# Minibinder replacements against a Mycobacteriaceae DUF1579 protein

The starting design was a 63-residue minibinder that met its target with two helices and the loop between them. The target was a DUF1579 domain-containing protein from Mycobacteriaceae, possibly just one domain of it.

Target: MDVLMAECTGLWRRTLLVGADGSRDSGGDVRWLQGITAYVDSRGFAGPLHQRDNVFEWHRDVDLEPPGPFPDAGAMHWDGDVLVETGVHEDYSEHWVRDADSAGPCAAAFLRSPDGARGLLMRVGDLFGWAGAGSVVIGALGGVEWTNLRIAPSDDHVDAVGQRWSVELREGKSIS

Starting design: SDIFKNLVWLLANGAPEPIIKEHVERVVESGKYEEFLEFAEETGELDEEDLEVLERVYEEVIA

Predicted structure:
């Protein structure tokens, strides 16, 4: 069954990584929050998700790691309720399961800091994702992480992490 | 088709116009824009504002 962008919305937990050497890693707390196009990955990167056919590419507008040699692209298919990602440029596979409580309204603001660096604030239901100024966070809207980041969105800007960020692009209704 | 479903979803959820444009370009290049309009009408998911965005983007694509 082909995977649709709409089916990717929500919070995903990685349950398995199979590496090129056949190693299997079912540990770690890797999460991926996906909205309309915007995503945040708990490993420290964020941006828009693009799809062509069954291949998805996670564009990294924000990335706390050095860039790798290849785009972050994977072919995706369903195995029951498990979303299986198979690397296009690299020999890996990842299994993702959905958190049942992650449905709801989606919105995002693609941001620029005063010095031109990229940022992202997004919402999926009662969850938010933040990327910018050296941090990448997934948490509860209005919760501890939200409060600690000092996030205050407005119509034409977002105040966060002690800075005023301009909004370059929006998707969805509103972040509040 | 999957590209039709994705484009309706992007329009209905207010995705940024540059991303909508990428998908409209693919539909136009495949020669299926009229087929897409029939599909979108059948879903009933696009309101008047969404259709105005689609029309504006379509005119940019074919200009």
């Amino acid at each position: 069954m082909d995977v649709l962008m709409a089916e990717c919305t929500g919070l995903w937990r990685r349950t398995l990584l199979v590496g090129a050497d056949g190693s299997r890693d079912s540990g770690g707390d890797v999460r991926w929050l996906q909205g309309i196009t915007a995503y945040v990955d708990s490993r420290g990167f964020a941006g828009p998700l693009h799809q062509r056919d069954n291949v998805f590419e996670w564009h990294r507008d924000v990335d706390l790691e050095p860039p790798g040699p290849f785009p972050d692209a994977g072919a995706m298919h369903w195995d029951g309720d498990v979303l299986v990602e198979t690397g296009v440029h690299e020999d890996y596979s990842e299994h993702w399961v959905r958190d049942a409580d992650s449905a709801g309204p989606c919105a995002a603001a693609f941001l620029r800091s005063p010095d031109g660096a990229r940022g992202l604030l997004m919402r999926v239901g009662d969850l938010f994702g933040w990327a910018g100024a050296g941090s990448v966070v997934i948490g509860a809207l209005g919760g501890v992480e939200w409060t600690n980041l000092r996030i205050a969105p407005s119509d034409d800007h977002v105040d966060a992490v002690g800075q005023r960020w301009s909004v370059e692009l929006r998707e969805g209704k509103s972040i509040s | 088709s999957d590209i039709f479903k994705n484009l309706v979803w992007l329009l209905a959820n207010g995705a940024p116009e540059p991303i909508i444009k990428e998908h409209v370009e693919r539909v136009v290049e495949s020669g299926k824009y009229e087929e897409f309009l029939e599909f979108a009408e059948e879903t009933g998911e696009l309101d008047e504002e969404d259709l105005e965005v689609l029309e504006r983007v379509y005119e940019e694509v074919i200009a």

All structures and binding outcomes here came from prediction rather than experiment.

The binder's first helix lay along the target's N-terminal residues, with W9 against target M5, A6, T9 and I36. Binder N13 and P16 reached the target's C-terminal stretch, while the second helix faced target T37 and the strand carrying H50 and Q51. Each round modified the best design so far, called the template. Below, target residues are marked as such, and all others are the binder's.

## The first helix and the loop

Round 1 combined N6S and A15G. N6 had hydrogen-bonded to target Q51 and the backbone of target M5, while loop residue A15 only grazed target I36 and E171. In the computational screen, the pair was predicted to weaken binding greatly. No reliable pose emerged. Serine may have been too short to bridge both partners, or glycine may have loosened the loop.

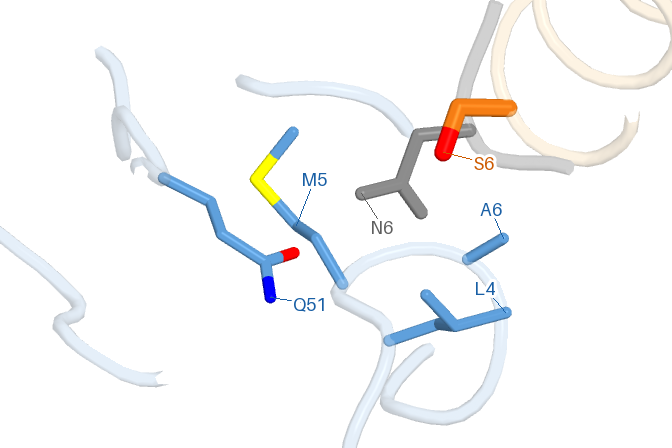
N6S near target L4, M5, A6 and Q51, with the old side chain in gray, the new one in orange and target residues in blue. These views use one predicted model apiece and draw its polar contacts as dashes; the text counts only contacts that most of the models share.

Round 2 tried D2N and N6E, again on the starting design. Binder D2 had rested on target L4, close to the like-charged target D2, and N6 had bridged target M5 and Q51. The prediction marked this as probably a much worse binder. N2 kept the L4 contact, and E6 bonded to the backbone of target M5 and A6 but missed Q51. Glutamate may have been too long for that bridge.

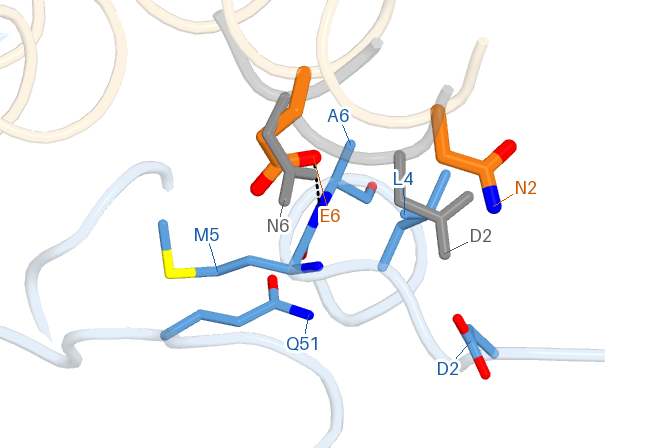
N6E and D2N with target D2, L4, M5, A6 and Q51.

Round 3 paired N6K, at the same bridging position, with G14W in the loop, where glycine had brushed target R170, E171 and G172. Following these replacements, the modelled complex was far less stable. Its pose was uncertain, and either large side chain could have crowded the site.

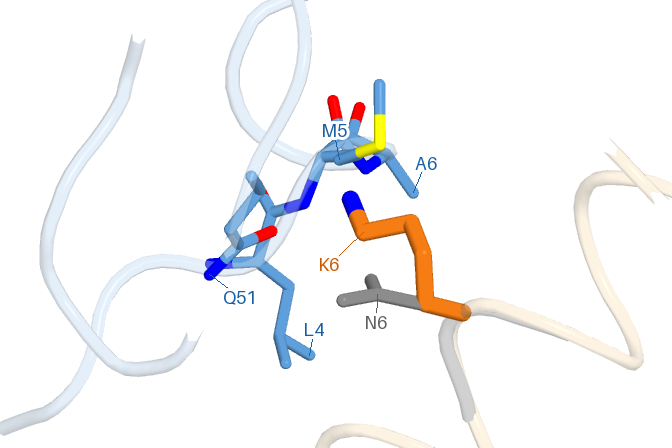
N6K overlaid on the earlier design's pose, beside target L4, M5, A6 and Q51.

Round 4 made G14S and I19K. G14 had skimmed the target's C-terminal stretch, and I19, in the second helix, had leaned on target T37. When both entered the template, predicted binding declined sharply. S14 remained peripheral, and K19 reached target P48 and hydrogen-bonded to target H50, but N6 lost its bond to target M5 and W9 its packing there. The binder may have shifted at the first helix's expense.

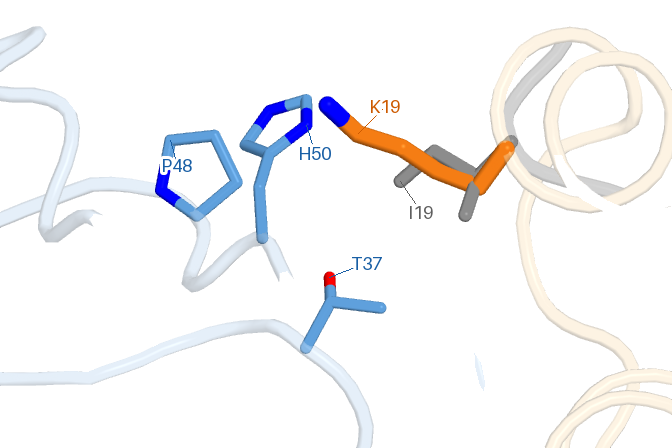
I19K among target T37, P48 and H50.

Round 5 tested D2S alone, replacing the aspartate that lay on target L4 and near target D2. Relative to the template, it made the predicted interaction stronger, and it was carried forward. S2 hydrogen-bonded to target D2, so a small neutral donor had probably turned a repulsion into an attraction.

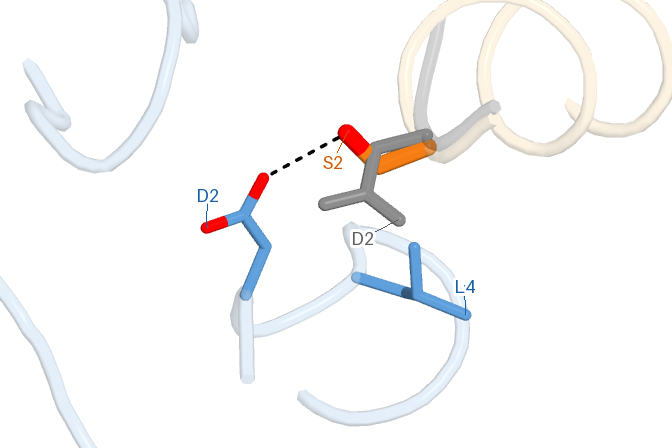
D2S beside target D2 and L4.

Round 6 introduced N13D and R26Y. N13 had packed against target I36 and shared a backbone hydrogen bond with target G172. R26, in the second helix, had bonded to the backbone of target Q51 and lain against the like-charged target R52. The screen predicted much weaker binding and gave no dependable pose. A charge beside the hydrophobic I36, or the loss of arginine's bond, could have been responsible.

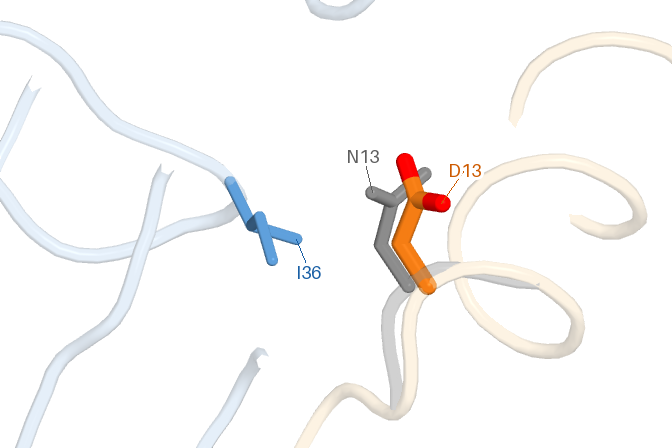
N13D next to target I36.

Round 7 brought K5L and A15N. K5 had rested on target L4, and A15 had lightly touched target I36, T37 and E171. The modelled variant was probably a far poorer binder. It could not be placed with confidence, leaving no contacts to explain the loss.

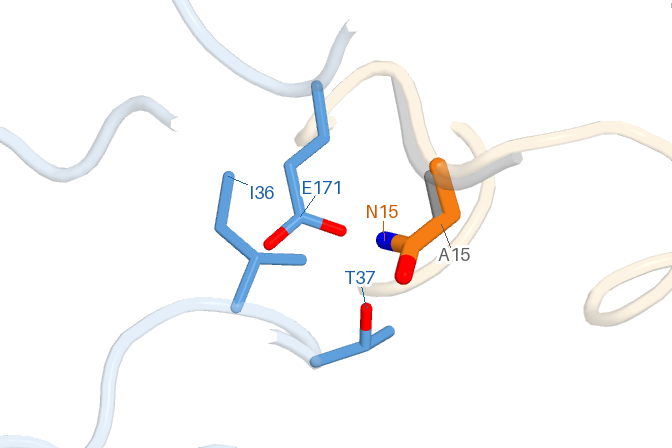
A15N overlaid on the earlier design's pose, near target I36, T37 and E171.

Round 8 combined W9F with A15M. W9 had covered target M5, A6, T9 and I36, while A15 sat at the edge of that patch. After the change, the predicted complex was much less stable. Again the pose was unresolved. The smaller ring may have covered the patch less well, or methionine may have overfilled the space by the loop.

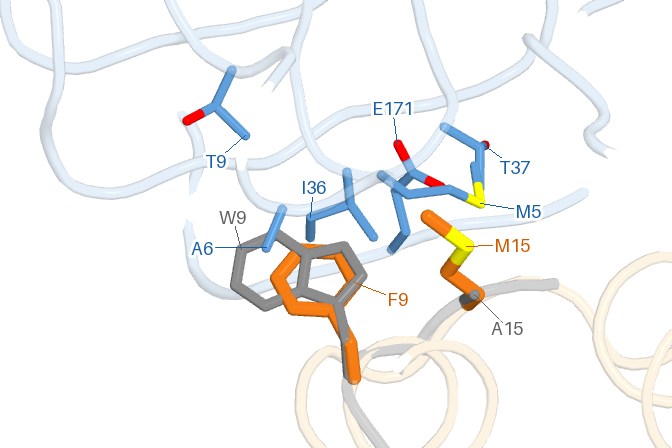
W9F and A15M overlaid on the earlier design's pose, with target M5, A6, T9, I36, T37 and E171.

## The second helix and its neighbours

Round 9 made I19Y and E29N in the second helix. I19 had packed against target T37 and H50, whereas E29 had no lasting target contact. With these in the template, predicted binding improved, and both were kept. Y19 retained those neighbours, added packing on target L49 and hydrogen-bonded to its backbone. G14 gained a backbone bond to target G172 and P18 settled on target L169, although L10 left target M5. N29 stayed out of contact, making tyrosine's ring and hydroxyl the likelier cause, though it was not tested alone.

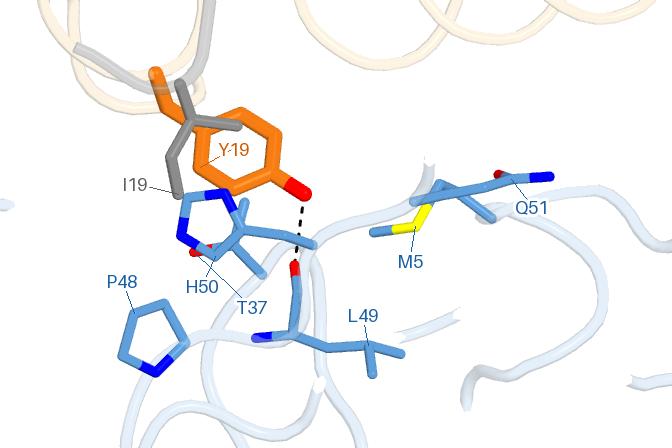
I19Y with target M5, T37, P48, L49, H50 and Q51.

Round 10 tried N13K and P18Q. N13 had contacted target I36 and G172, and P18, near the start of the second helix, had lain on target L169. Compared with the template, the predicted interaction was weaker. K13 still touched I36 but lost the backbone bond to G172, and Q18 made no persistent contact. Both losses probably loosened the hold on the target's C-terminal stretch.

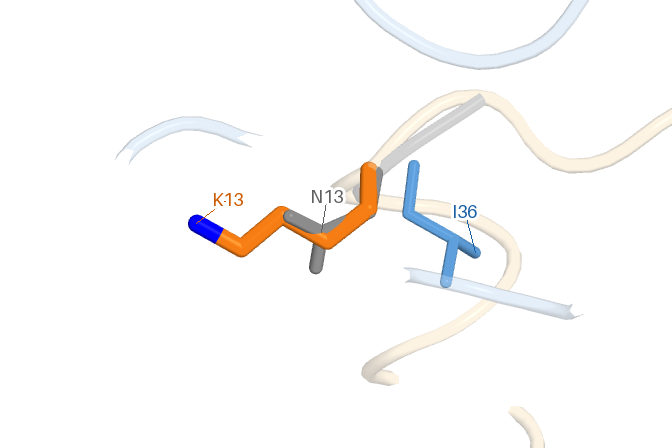
N13K beside target I36.

Round 11 paired P18L with R26A, replacing the proline on target L169 and the arginine bonded to the backbone of target Q51. The screen predicted a large loss of binding. Neither new residue held a steady contact, and Y19 stopped packing on target L49. The second helix had apparently lost support at two points.

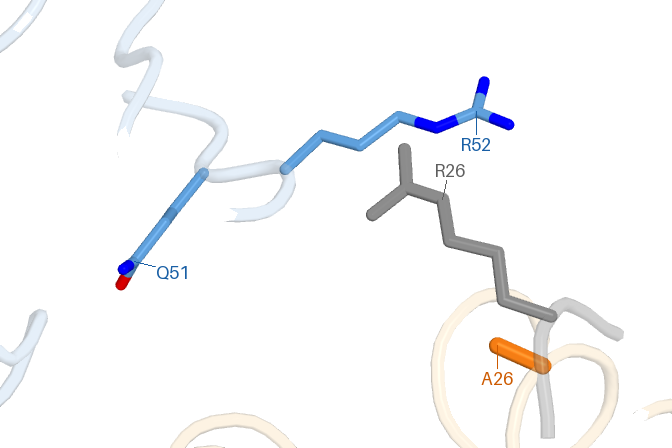
R26A near target Q51 and R52.

Round 12 combined W9F and Y19I. W9 had covered target M5, A6, T9 and I36, and Y19 had engaged target T37, L49 and H50. This was probably a worse binder, according to the prediction. F9 kept all of tryptophan's neighbours, but I19 lost both the packing and the bond to L49. The G14 and P18 contacts disappeared, and L10 returned to target M5. This mirror image of round 9 suggested that tyrosine helped set the binder's position.

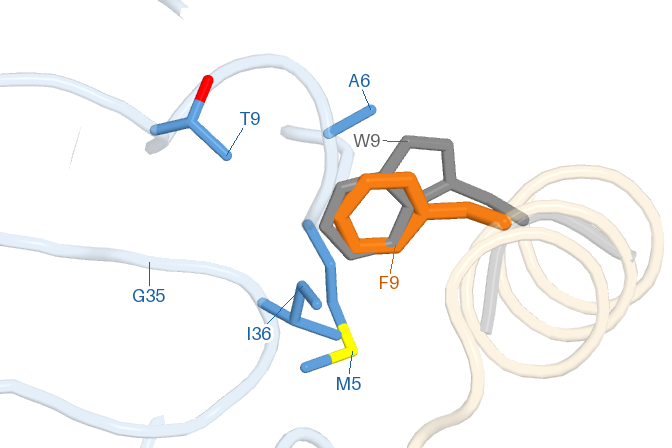
W9F against target M5, A6, T9, G35 and I36.

Round 13 introduced A15V and R26N. A15 had grazed target I36, T37 and E171, and R26 had bonded to the backbone of target Q51. Following the pair, the modelled complex was far less stable. V15 packed against I36 and T37, and S2 against target L4, but N26 scarcely reached Q51. G14 and P18 also lost their holds on target G172 and L169. Valine may have pushed the loop away, while asparagine seemed too short to stand in for arginine.

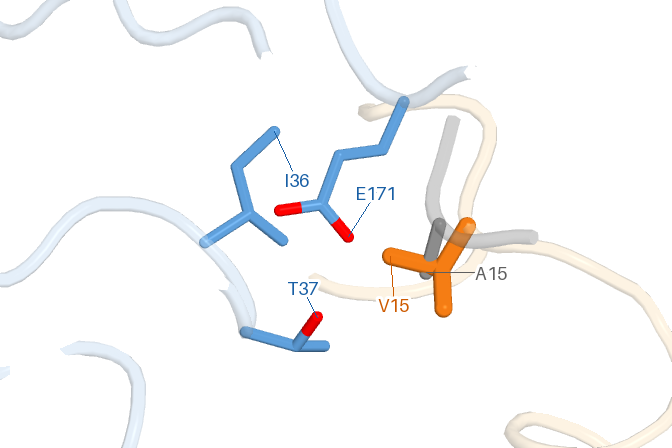
A15V with target I36, T37 and E171.

Round 14 tested P18V and E22I. P18 had rested on target L169, and E22 had hydrogen-bonded to target H50. Once they were introduced, predicted binding declined. V18 kept the L169 contact, while I22 could only pack against H50. Y19 gave up target L49 for target P48, F110 and L169, so the added packing apparently did not repay the lost hydrogen bonds.

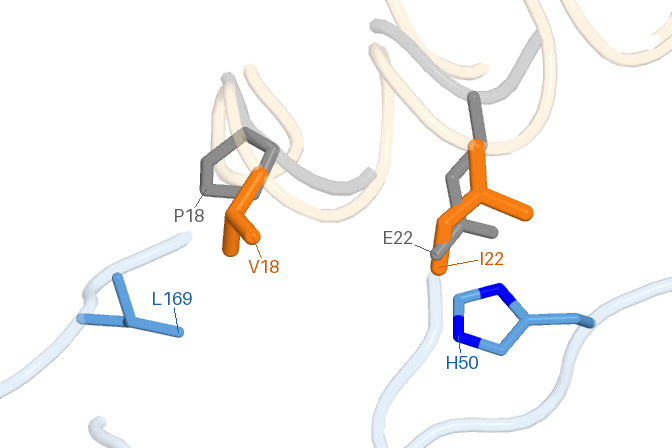
P18V and E22I with target H50 and L169.

## Around target Q51 and the flanking contacts

Round 15 made N6D and H23F. N6 had packed on target M5 and bonded to its backbone and to target Q51, which H23 only brushed from the second helix. Relative to the template, the predicted interaction was stronger, and both replacements were carried forward. D6 kept both bonds and added packing on target L4, while F23 stayed marginal. Aspartate has asparagine's length, which may have preserved the bridge that glutamate missed, but the contacts did not show which replacement gave the gain.

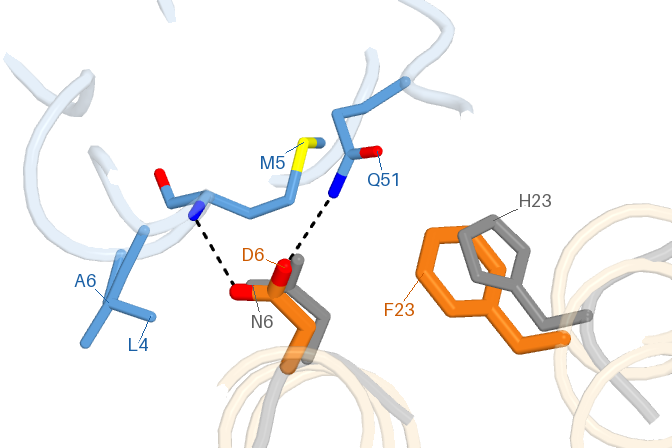
N6D and H23F with target L4, M5, A6 and Q51.

Round 16 combined P18D and F23K. P18 had lain on target L169, and F23 had just touched target Q51. In the screen, they were predicted to weaken binding severely. K23 hydrogen-bonded to Q51's side chain and backbone, and R26 formed a salt bridge with target D53, but D18 lost L169. Aspartate is a poor partner for leucine, and the new polar bonds may not have repaid the cost of shedding water.

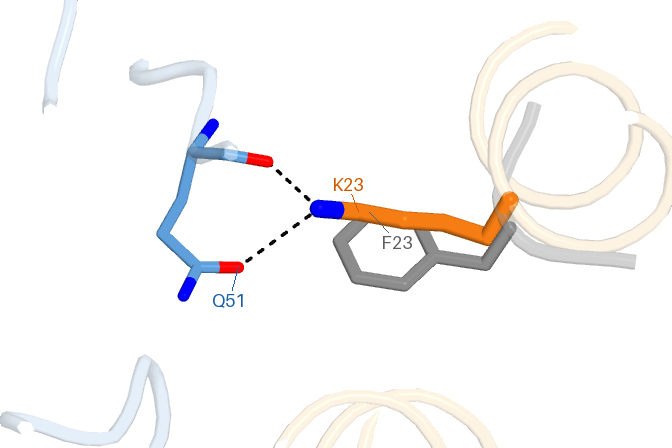
F23K beside target Q51.

Round 17 exchanged basic residues through K5R and R26K. K5 had rested on target L4, while R26 had bonded to the backbone of target Q51 and packed on target R52. The prediction indicated a probably much poorer binder. R5 kept L4, but K26 lost the bond and only grazed R52, and P18 left target L169. Position 26 seemed to need arginine's reach and guanidinium group, beyond positive charge alone.

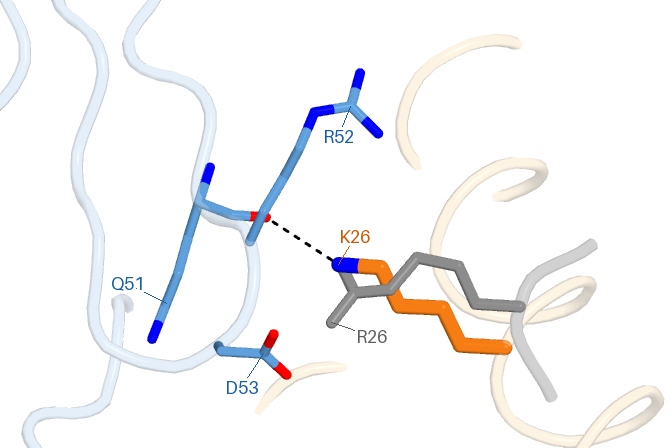
R26K near target Q51, R52 and D53.

Round 18 tried G14A and F23A. G14 had shared a backbone bond with target G172, and F23 had lightly contacted target Q51. After these replacements, the computed complex was far less stable. No trustworthy pose was found. The loop may require a backbone shape that favors glycine, though losing phenylalanine could also have mattered.

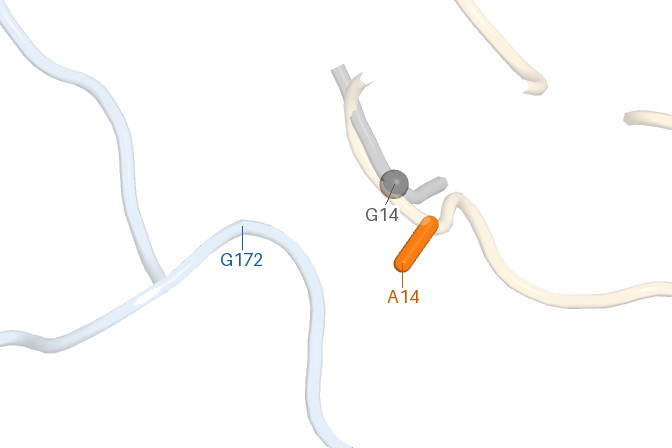
G14A next to target G172.

## The resulting interface

The best design came from round 15 and carried D2S, N6D, I19Y, H23F and E29N. It was predicted to bind far better than the start, with a confidently modelled interface.

Final design: SSIFKDLVWLLANGAPEPYIKEFVERVVNSGKYEEFLEFAEETGELDEEDLEVLERVYEEVIA

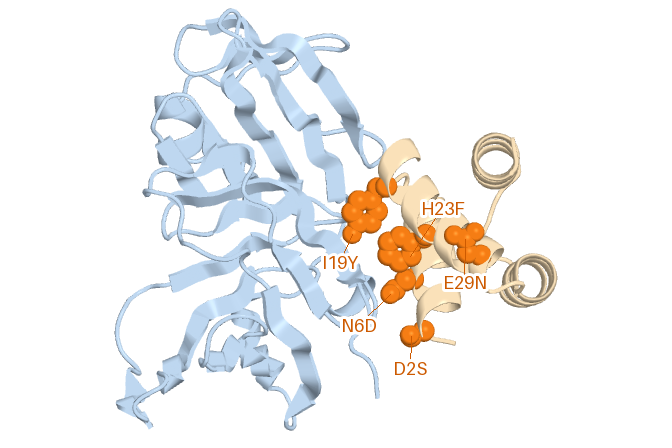
The whole final complex, with the target in pale blue, the binder in pale orange and the side chains that differ from the start as orange spheres.

Only D2S was tested alone, so the other preferences are inferences from paired replacements. On the first helix, the predictions favored a small neutral donor at position 2 facing target D2, K5 on target L4, an aspartate-length side chain at 6 bridging target M5 and Q51, and tryptophan at 9 over target M5, A6, T9 and I36. Around the loop, they favored N13 and G14 bonded through their backbones to target G172, a small alanine at 15, and prolines at 16 and 18 against target L169.

On the second helix, they favored tyrosine at 19 for packing and a backbone bond to target L49, a hydrogen-bonding glutamate at 22 for target H50, and arginine at 26 for the backbone of target Q51. They argued against an acid facing target D2, longer side chains at 6, added bulk at 14 or 15, polar residues at 18, and giving up these hydrogen bonds for extra contacts elsewhere.